Scientist: The target is the TFIIS N-terminal domain of transcription elongation factor S-II from Saccharomyces cerevisiae: EVLVHVKNLEKNKSNDAAVLEILHVLDKEFVPTEKLLRETKVGVEVNKFKKSTNVEISKLVKKMISSWKDAINKN

The starting minibinder is: SNYMREAEEKAAKAKKALAEARRVKQAMKEEGPTEELDDKLWDLFTEIDEYANEMDEALRKAGVDDKEVIRRADRLFAQAMNVLKQ

Computed backbone of the complex, before any changes:
């Protein structure tokens, strides 16, 4: 499930609307754990959009990463 | 083989990034956390993870036993995670 979304992010990286849609799905469905970050490339692939020139994308990514850091530190 | 050389190269890059991550973490402790240092730490964490995955693939192509490949990659990831969580 997460792996499919990660593949689609890379496939559609030039399509901002598709990227936003995929990121919103990941934001809802992906619960960050150390195991999931290790087993998937979601952290690596999402981080690539942190400096996107599309402000909606970069803002969403920074929010997601911040929540991921919080979740990881509580464990 | 070329795959073993590739694997050692990726391991070396991961270790270099890990050393930099430790330096960034130390700077955060001494100067206080900033958005720039925190972003850099996360960038380094994902970089280490990517190099570990690339090392993993190269080792598998070289024919290294699956248990050994997993052990080496998990060790790098665990070290990076420990820095992130300090």
């Amino acid at each position: 499930e997460v792996l499919v979304h990660v593949k689609n992010l890379e496939k559609n990286k030039s399509n901002d609307a598709a990227v936003l849609e995929i990121l919103h799905v990941l934001d809802k469905e992906f619960v960050p754990t150390e195991k999931l970050l290790r087993e998937t490339k979601v952290g690596v692939e999402v981080n690539k959009f942190k400096k996107s020139t599309n402000v909606e994308i970069s803002k969403l990514v920074k929010k997601m990463i911040s929540s991921w850091k919080d979740a990881i530190n509580k464990n | 083989s070329n795959y073993m050389r590739e694997a050692e190269e990726k391991a070396a890059k991961a270790k270099k990034a890990l050393a930099e991550a430790r330096r960034v973490k130390q700077a955060m402790k001494e100067e206080g956390p900033t958005e720039e240092l925190d972003d850099k730490l996360w960038d380094l964490f994902t970089e280490i993870d990517e190099y570990a995955n690339e090392m993993d693939e190269a080792l598998r192509k070289a024919g290294v036993d699956d248990k050994e490949v997993i052990r080496r990659a998990d060790r790098l990831f665990a070290q990076a995670m420990n820095v992130l969580k300090q």

Colleague: The structures are computed, so every binding effect is a prediction rather than a measurement.

Scientist: Binder Trp42 hydrogen-bonds to target Asn47 and lies against Ile65, Trp68, Lys69 and Ile72. Binder Asn53 hydrogen-bonds to target Arg38, and binder Phe77 covers target Leu37 and Arg38. Should W42H/N53E/F77E be avoided?

Colleague: Yes, predicted binding drops sharply, and no reliable pose emerges. Losing two large aromatics probably strips away nonpolar contact, though no single mutation can be blamed.

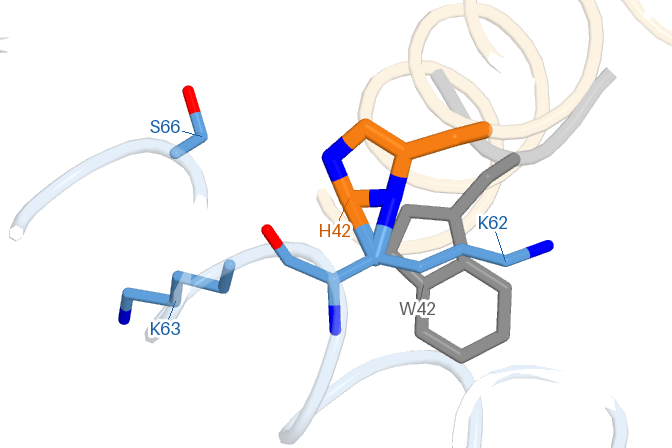
W42H near target Lys62, Lys63 and Ser66, with the old binder overlaid on the new pose (old side chain gray, new orange, target blue). In every panel, a dashed line is a polar contact in that particular model; a bond that most other predictions lack is treated as absent in the text.

Scientist: Binder Lys85 salt-bridges target Glu34 and touches Ile72. Is K85T expected to increase affinity?

Colleague: No; essentially no change is expected. Threonine only grazes target Ile72 and Asn73, so that salt bridge seems dispensable, or offset by new contacts elsewhere.

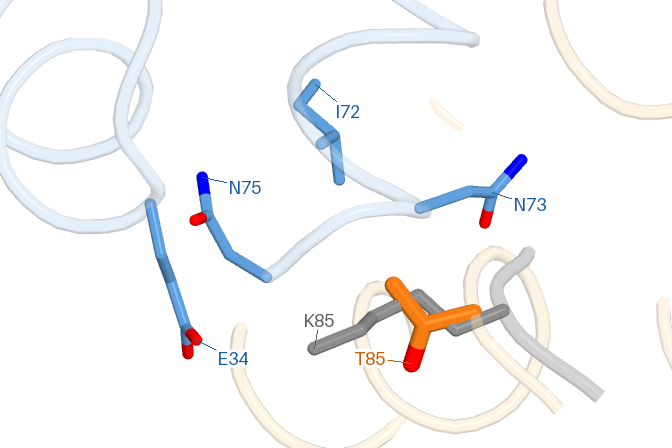
K85T with target Glu34, Ile72 and Asn73.

Scientist: Binder Asp38 salt-bridges target Lys69, and binder Met81 rests on target Glu34. Would changing both along with Phe77, as D38Y/F77L/M81H, give me a better binder?

Colleague: No, a far worse one is predicted. Without a dependable pose, I can only suspect the combined loss of charge pairing and hydrophobic contact.

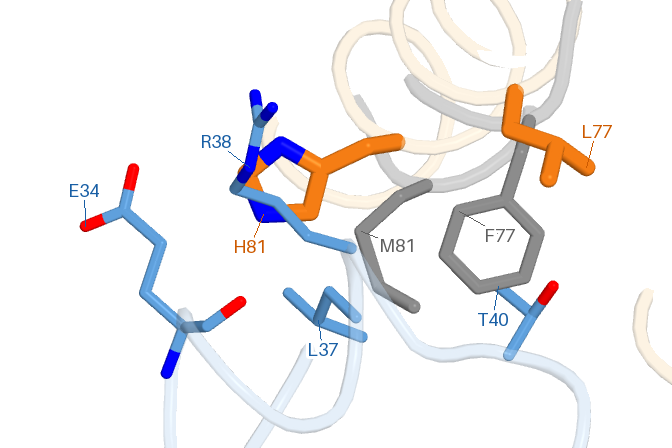
M81H and F77L near target Glu34, Leu37 and Arg38, with the old binder overlaid on the new pose.

Scientist: So if I introduce W42F/K85T, shrinking the aromatic against target Ile65 and Trp68 and removing the bridge to Glu34, does binding go down?

Colleague: Yes, predicted binding drops. Phenylalanine keeps target Ile65 and Lys69 but misses Trp68 and Ile72, and cannot hydrogen-bond to Asn47. Since K85T alone is neutral, the smaller ring is the likely cause.

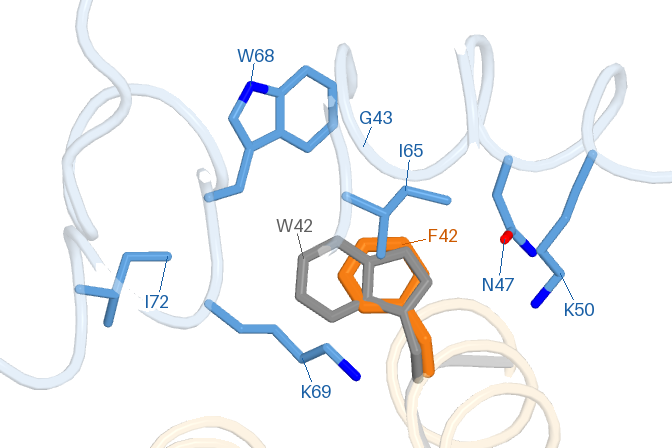
W42F with target Asn47, Ile65, Trp68, Lys69 and Ile72.

Scientist: Should N53D be avoided, given the asparagine's hydrogen bond to target Arg38?

Colleague: Not necessarily; it's predicted to be neutral. The aspartate lies against target Lys41, which also pairs with binder Asp49, perhaps compensating for the lost bond.

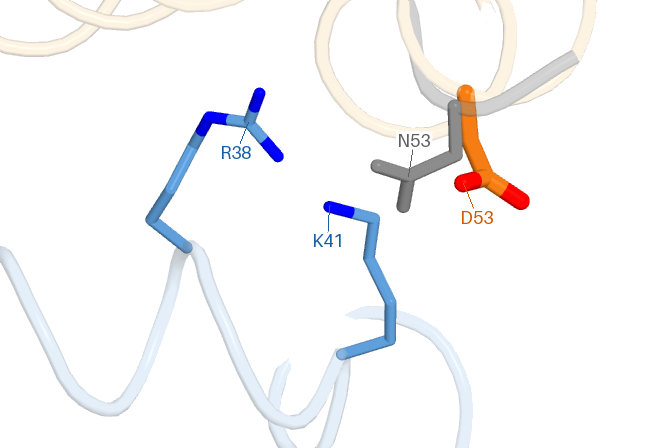
N53D with target Arg38 and Lys41.

Scientist: Binder Thr46 touches target Val44 and hydrogen-bonds to Asn47, while binder Asp38 pairs with target Lys69. Is D38G/T46S expected to increase affinity?

Colleague: No; a decrease is expected. Glycine hardly reaches Lys69, and serine keeps the hydrogen bond but loses Val44, probably for want of a methyl group. Binder Trp42 and Asp43 also lose their bonds to target Asn47. Either mutation could be responsible.

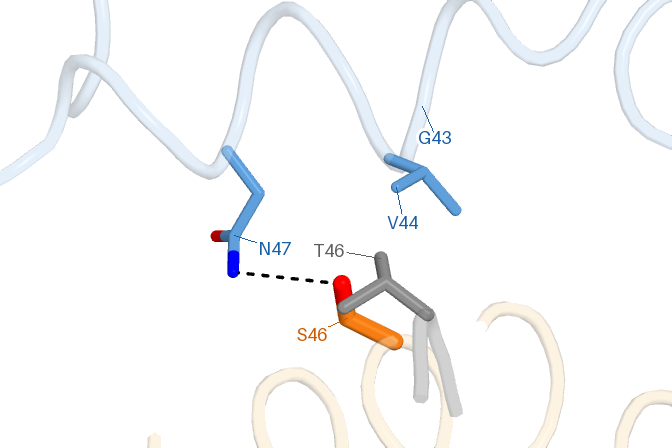
T46S with target Gly43, Val44 and Asn47.

Scientist: Binder Leu84 just brushes target Asn73, and binder Asn53 bonds to target Arg38. Would ordering N53H/L84M give me a better binder than the starting design?

Colleague: Yes, a slightly better one is predicted, and it becomes the best design so far. Histidine hydrogen-bonds to the backbone of target Thr40 and leans on Lys41, while methionine only skims Ile72 and Asn73. Those contacts may help, but this mutant doesn't separate the two contributions.

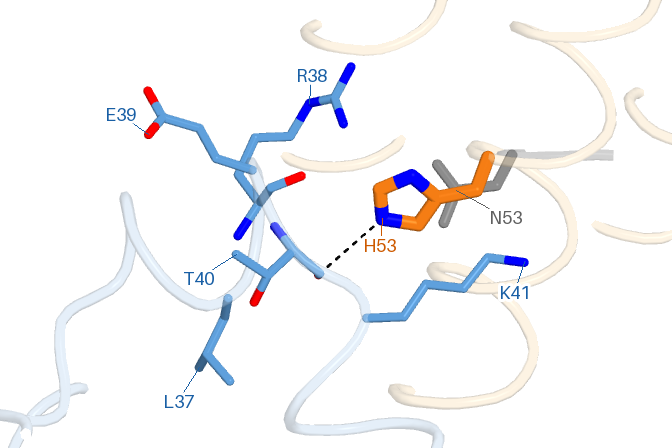
N53H with target Arg38, Thr40 and Lys41.

Scientist: Binder Ala73 grazes target Arg38, which binder Asp74 salt-bridges, and the tryptophan still covers the target's Ile65 patch. So if I add W42N/A73D/D74W, does binding go down?

Colleague: Yes, predicted binding falls steeply, leaving no credible pose. Removing both the large ring and a charge pair may be too much.

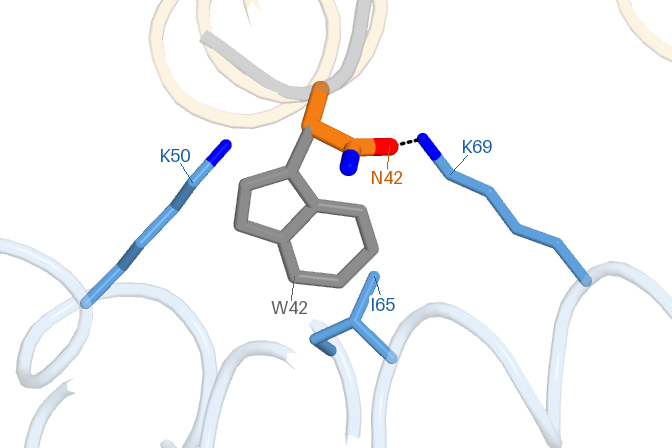
W42N near target Lys50, Ile65 and Lys69, with the old binder overlaid on the new pose.

Scientist: Should W42N/A73F, replacing that same tryptophan and alanine, be avoided?

Colleague: Yes, modelled binding drops. The binder shifts, its Asn42 touching target Ile65 and hydrogen-bonding to Ser66, while its Phe73 finds no lasting partner. Asparagine is probably too small and polar to cover the patch.

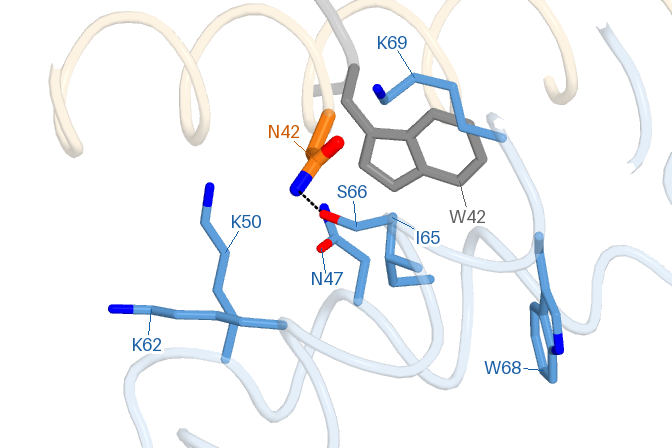
W42N with target Asn47, Ile65, Ser66 and Trp68.

Scientist: Binder His53 meets target Thr40 and Lys41, while binder Ile48 and Arg60 have no steady target contact. Is I48V/H53N/R60K expected to increase affinity?

Colleague: No; no real change is expected, so the histidine stays. Asparagine regains target Arg38, and the other two remain off the interface. Binder position 53 apparently accepts several polar side chains.

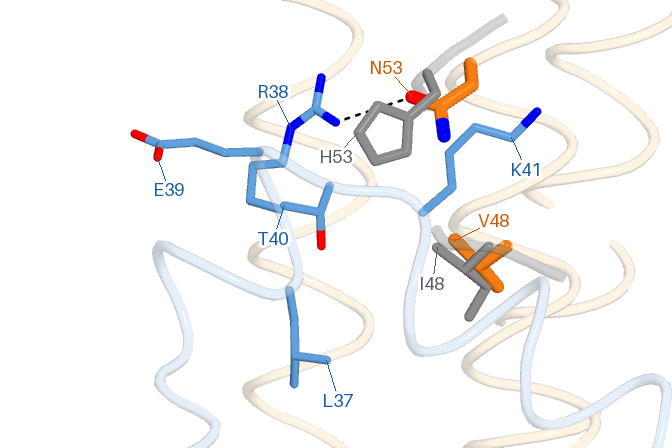
H53N and I48V with target Arg38, Thr40 and Lys41.

Scientist: Would ordering A21M/K25R/I48V, all at positions without stable target contact, give me a better binder?

Colleague: Yes, a slightly better one is predicted, and all three carry forward. None of the new residues engages the target, and binder Trp42 loses target Ile72, so the contacts don't explain the gain.

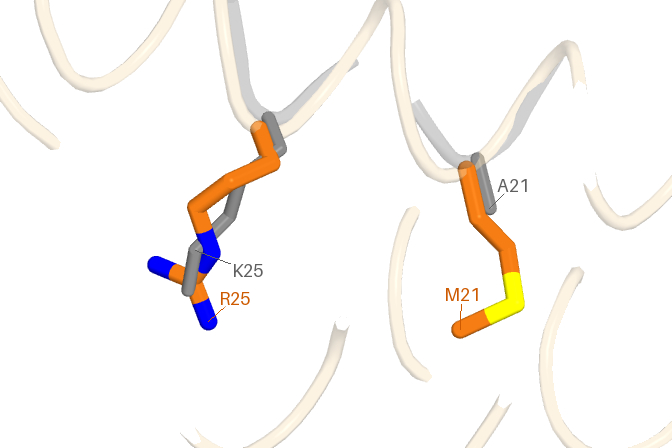
A21M and K25R, with no target residue close enough to draw.

Scientist: Binder Thr46 sits against target Val44 and Asn47, and binder Phe77 against target Leu37 and Arg38. So if I introduce T46H/F77E, does binding go down?

Colleague: Yes, it's predicted to drop. Histidine contacts target Gly43, Val44 and Asn47, while glutamate keeps Arg38 but loses Leu37. The histidine may be too bulky, or a charge may suit the leucine's surroundings poorly.

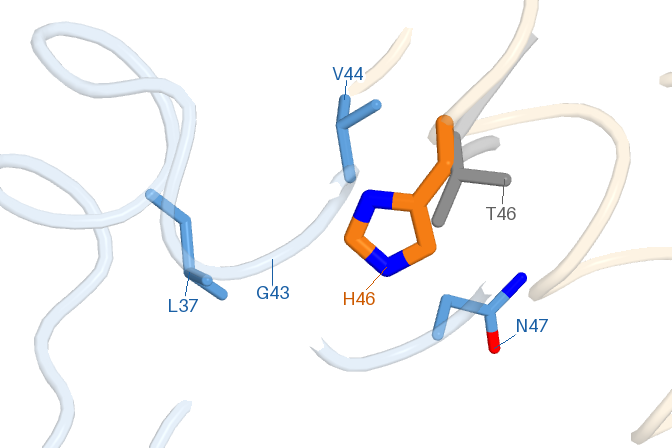
T46H with target Gly43, Val44 and Asn47.

Scientist: Binder Lys13, in the first helix, has no consistent target partner. Should K13E be avoided?

Colleague: Not necessarily; it's computed to be neutral, though it isn't kept. Glutamate also stays clear of the target, presumably why reversing the charge matters little.

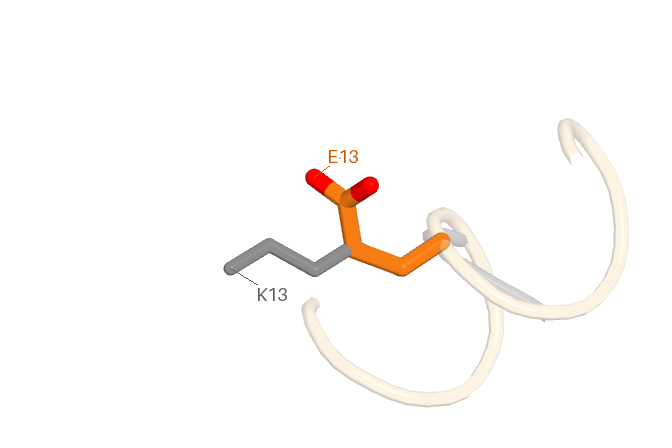
K13E, with no target residue close enough to draw.

Scientist: Binder Ala27, Glu54 and Val69, one in each helix, lack steady target contacts. Is A27R/E54D/V69A expected to increase affinity?

Colleague: Yes, a slight increase is expected, making this mutant the best design so far. The new residues don't engage the target, but binder His53 gains hydrogen bonds to the backbone and side chain of target Arg38, suggesting an indirect effect.

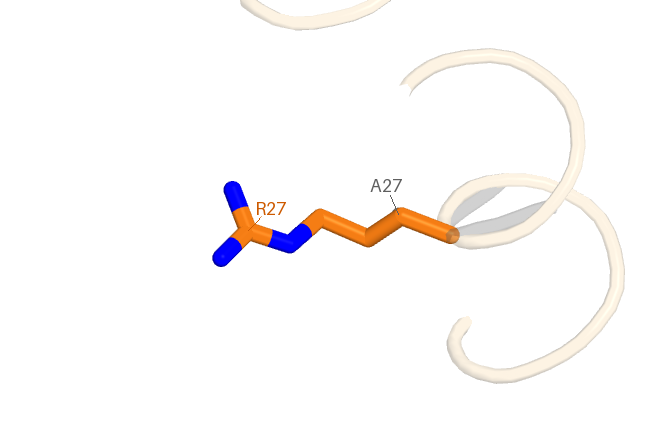
A27R, with no target residue close enough to draw.

Scientist: Binder Asp49, in the second helix, lies against target Val44. Would ordering D49L give me a better binder than I have now?

Colleague: Yes, a better binder is predicted, and the mutation is kept. Leucine only brushes target Leu37 and Val44. However, binder Phe45 now reaches target Ile72 and binder Asp54 salt-bridges target Lys41, while binder His53 and Asp56 lose their bonds to the side chain of target Arg38. Removing a charge beside nonpolar residues may let the helix settle more favorably.

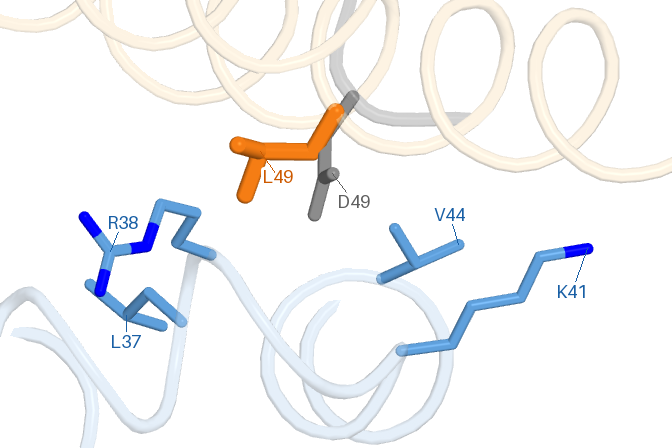
D49L with target Leu37, Arg38, Lys41 and Val44.

Scientist: Which design is best overall?

Colleague: The one carrying A21M/K25R/A27R/I48V/D49L/N53H/E54D/V69A/L84M, which has a confidently modelled interface and is predicted to be far better than the start: SNYMREAEEKAAKAKKALAEMRRVRQRMKEEGPTEELDDKLWDLFTEVLEYAHDMDEALRKAGVDDKEAIRRADRLFAQAMNVMKQ

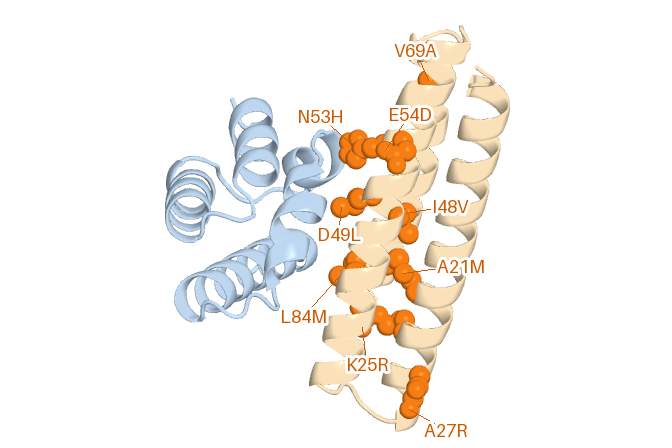
The final complex, with the target pale blue, the binder pale orange and the mutated side chains as orange spheres.

Scientist: What does this target want from a binder?

Colleague: The predictions favor a largely nonpolar center on the binder's second helix. Tryptophan at 42 covers target Ile65, Trp68 and Lys69 while hydrogen-bonding to Asn47. Threonine at 46 serves target Val44 and Asn47, and phenylalanine at 45 spans target Leu37 and Ile72. Leucine over aspartate at 49 is the one predicted gain traced to a single mutation. From the third helix, binder Phe77 covers target Arg38, and binder Met81 meets target Glu34 and Ile72.

Around this center, the models favor acidic binder residues facing target lysines: Asp38 toward Lys69, Asp39 and Asp43 toward Lys50, and Asp54 toward Lys41. Binder positions 53 and 85 tolerate the polar alternatives tried. The predictions argue against shrinking binder Trp42 and, less certainly because those mutations come in groups, against replacing binder Asp38, Thr46 or Phe77.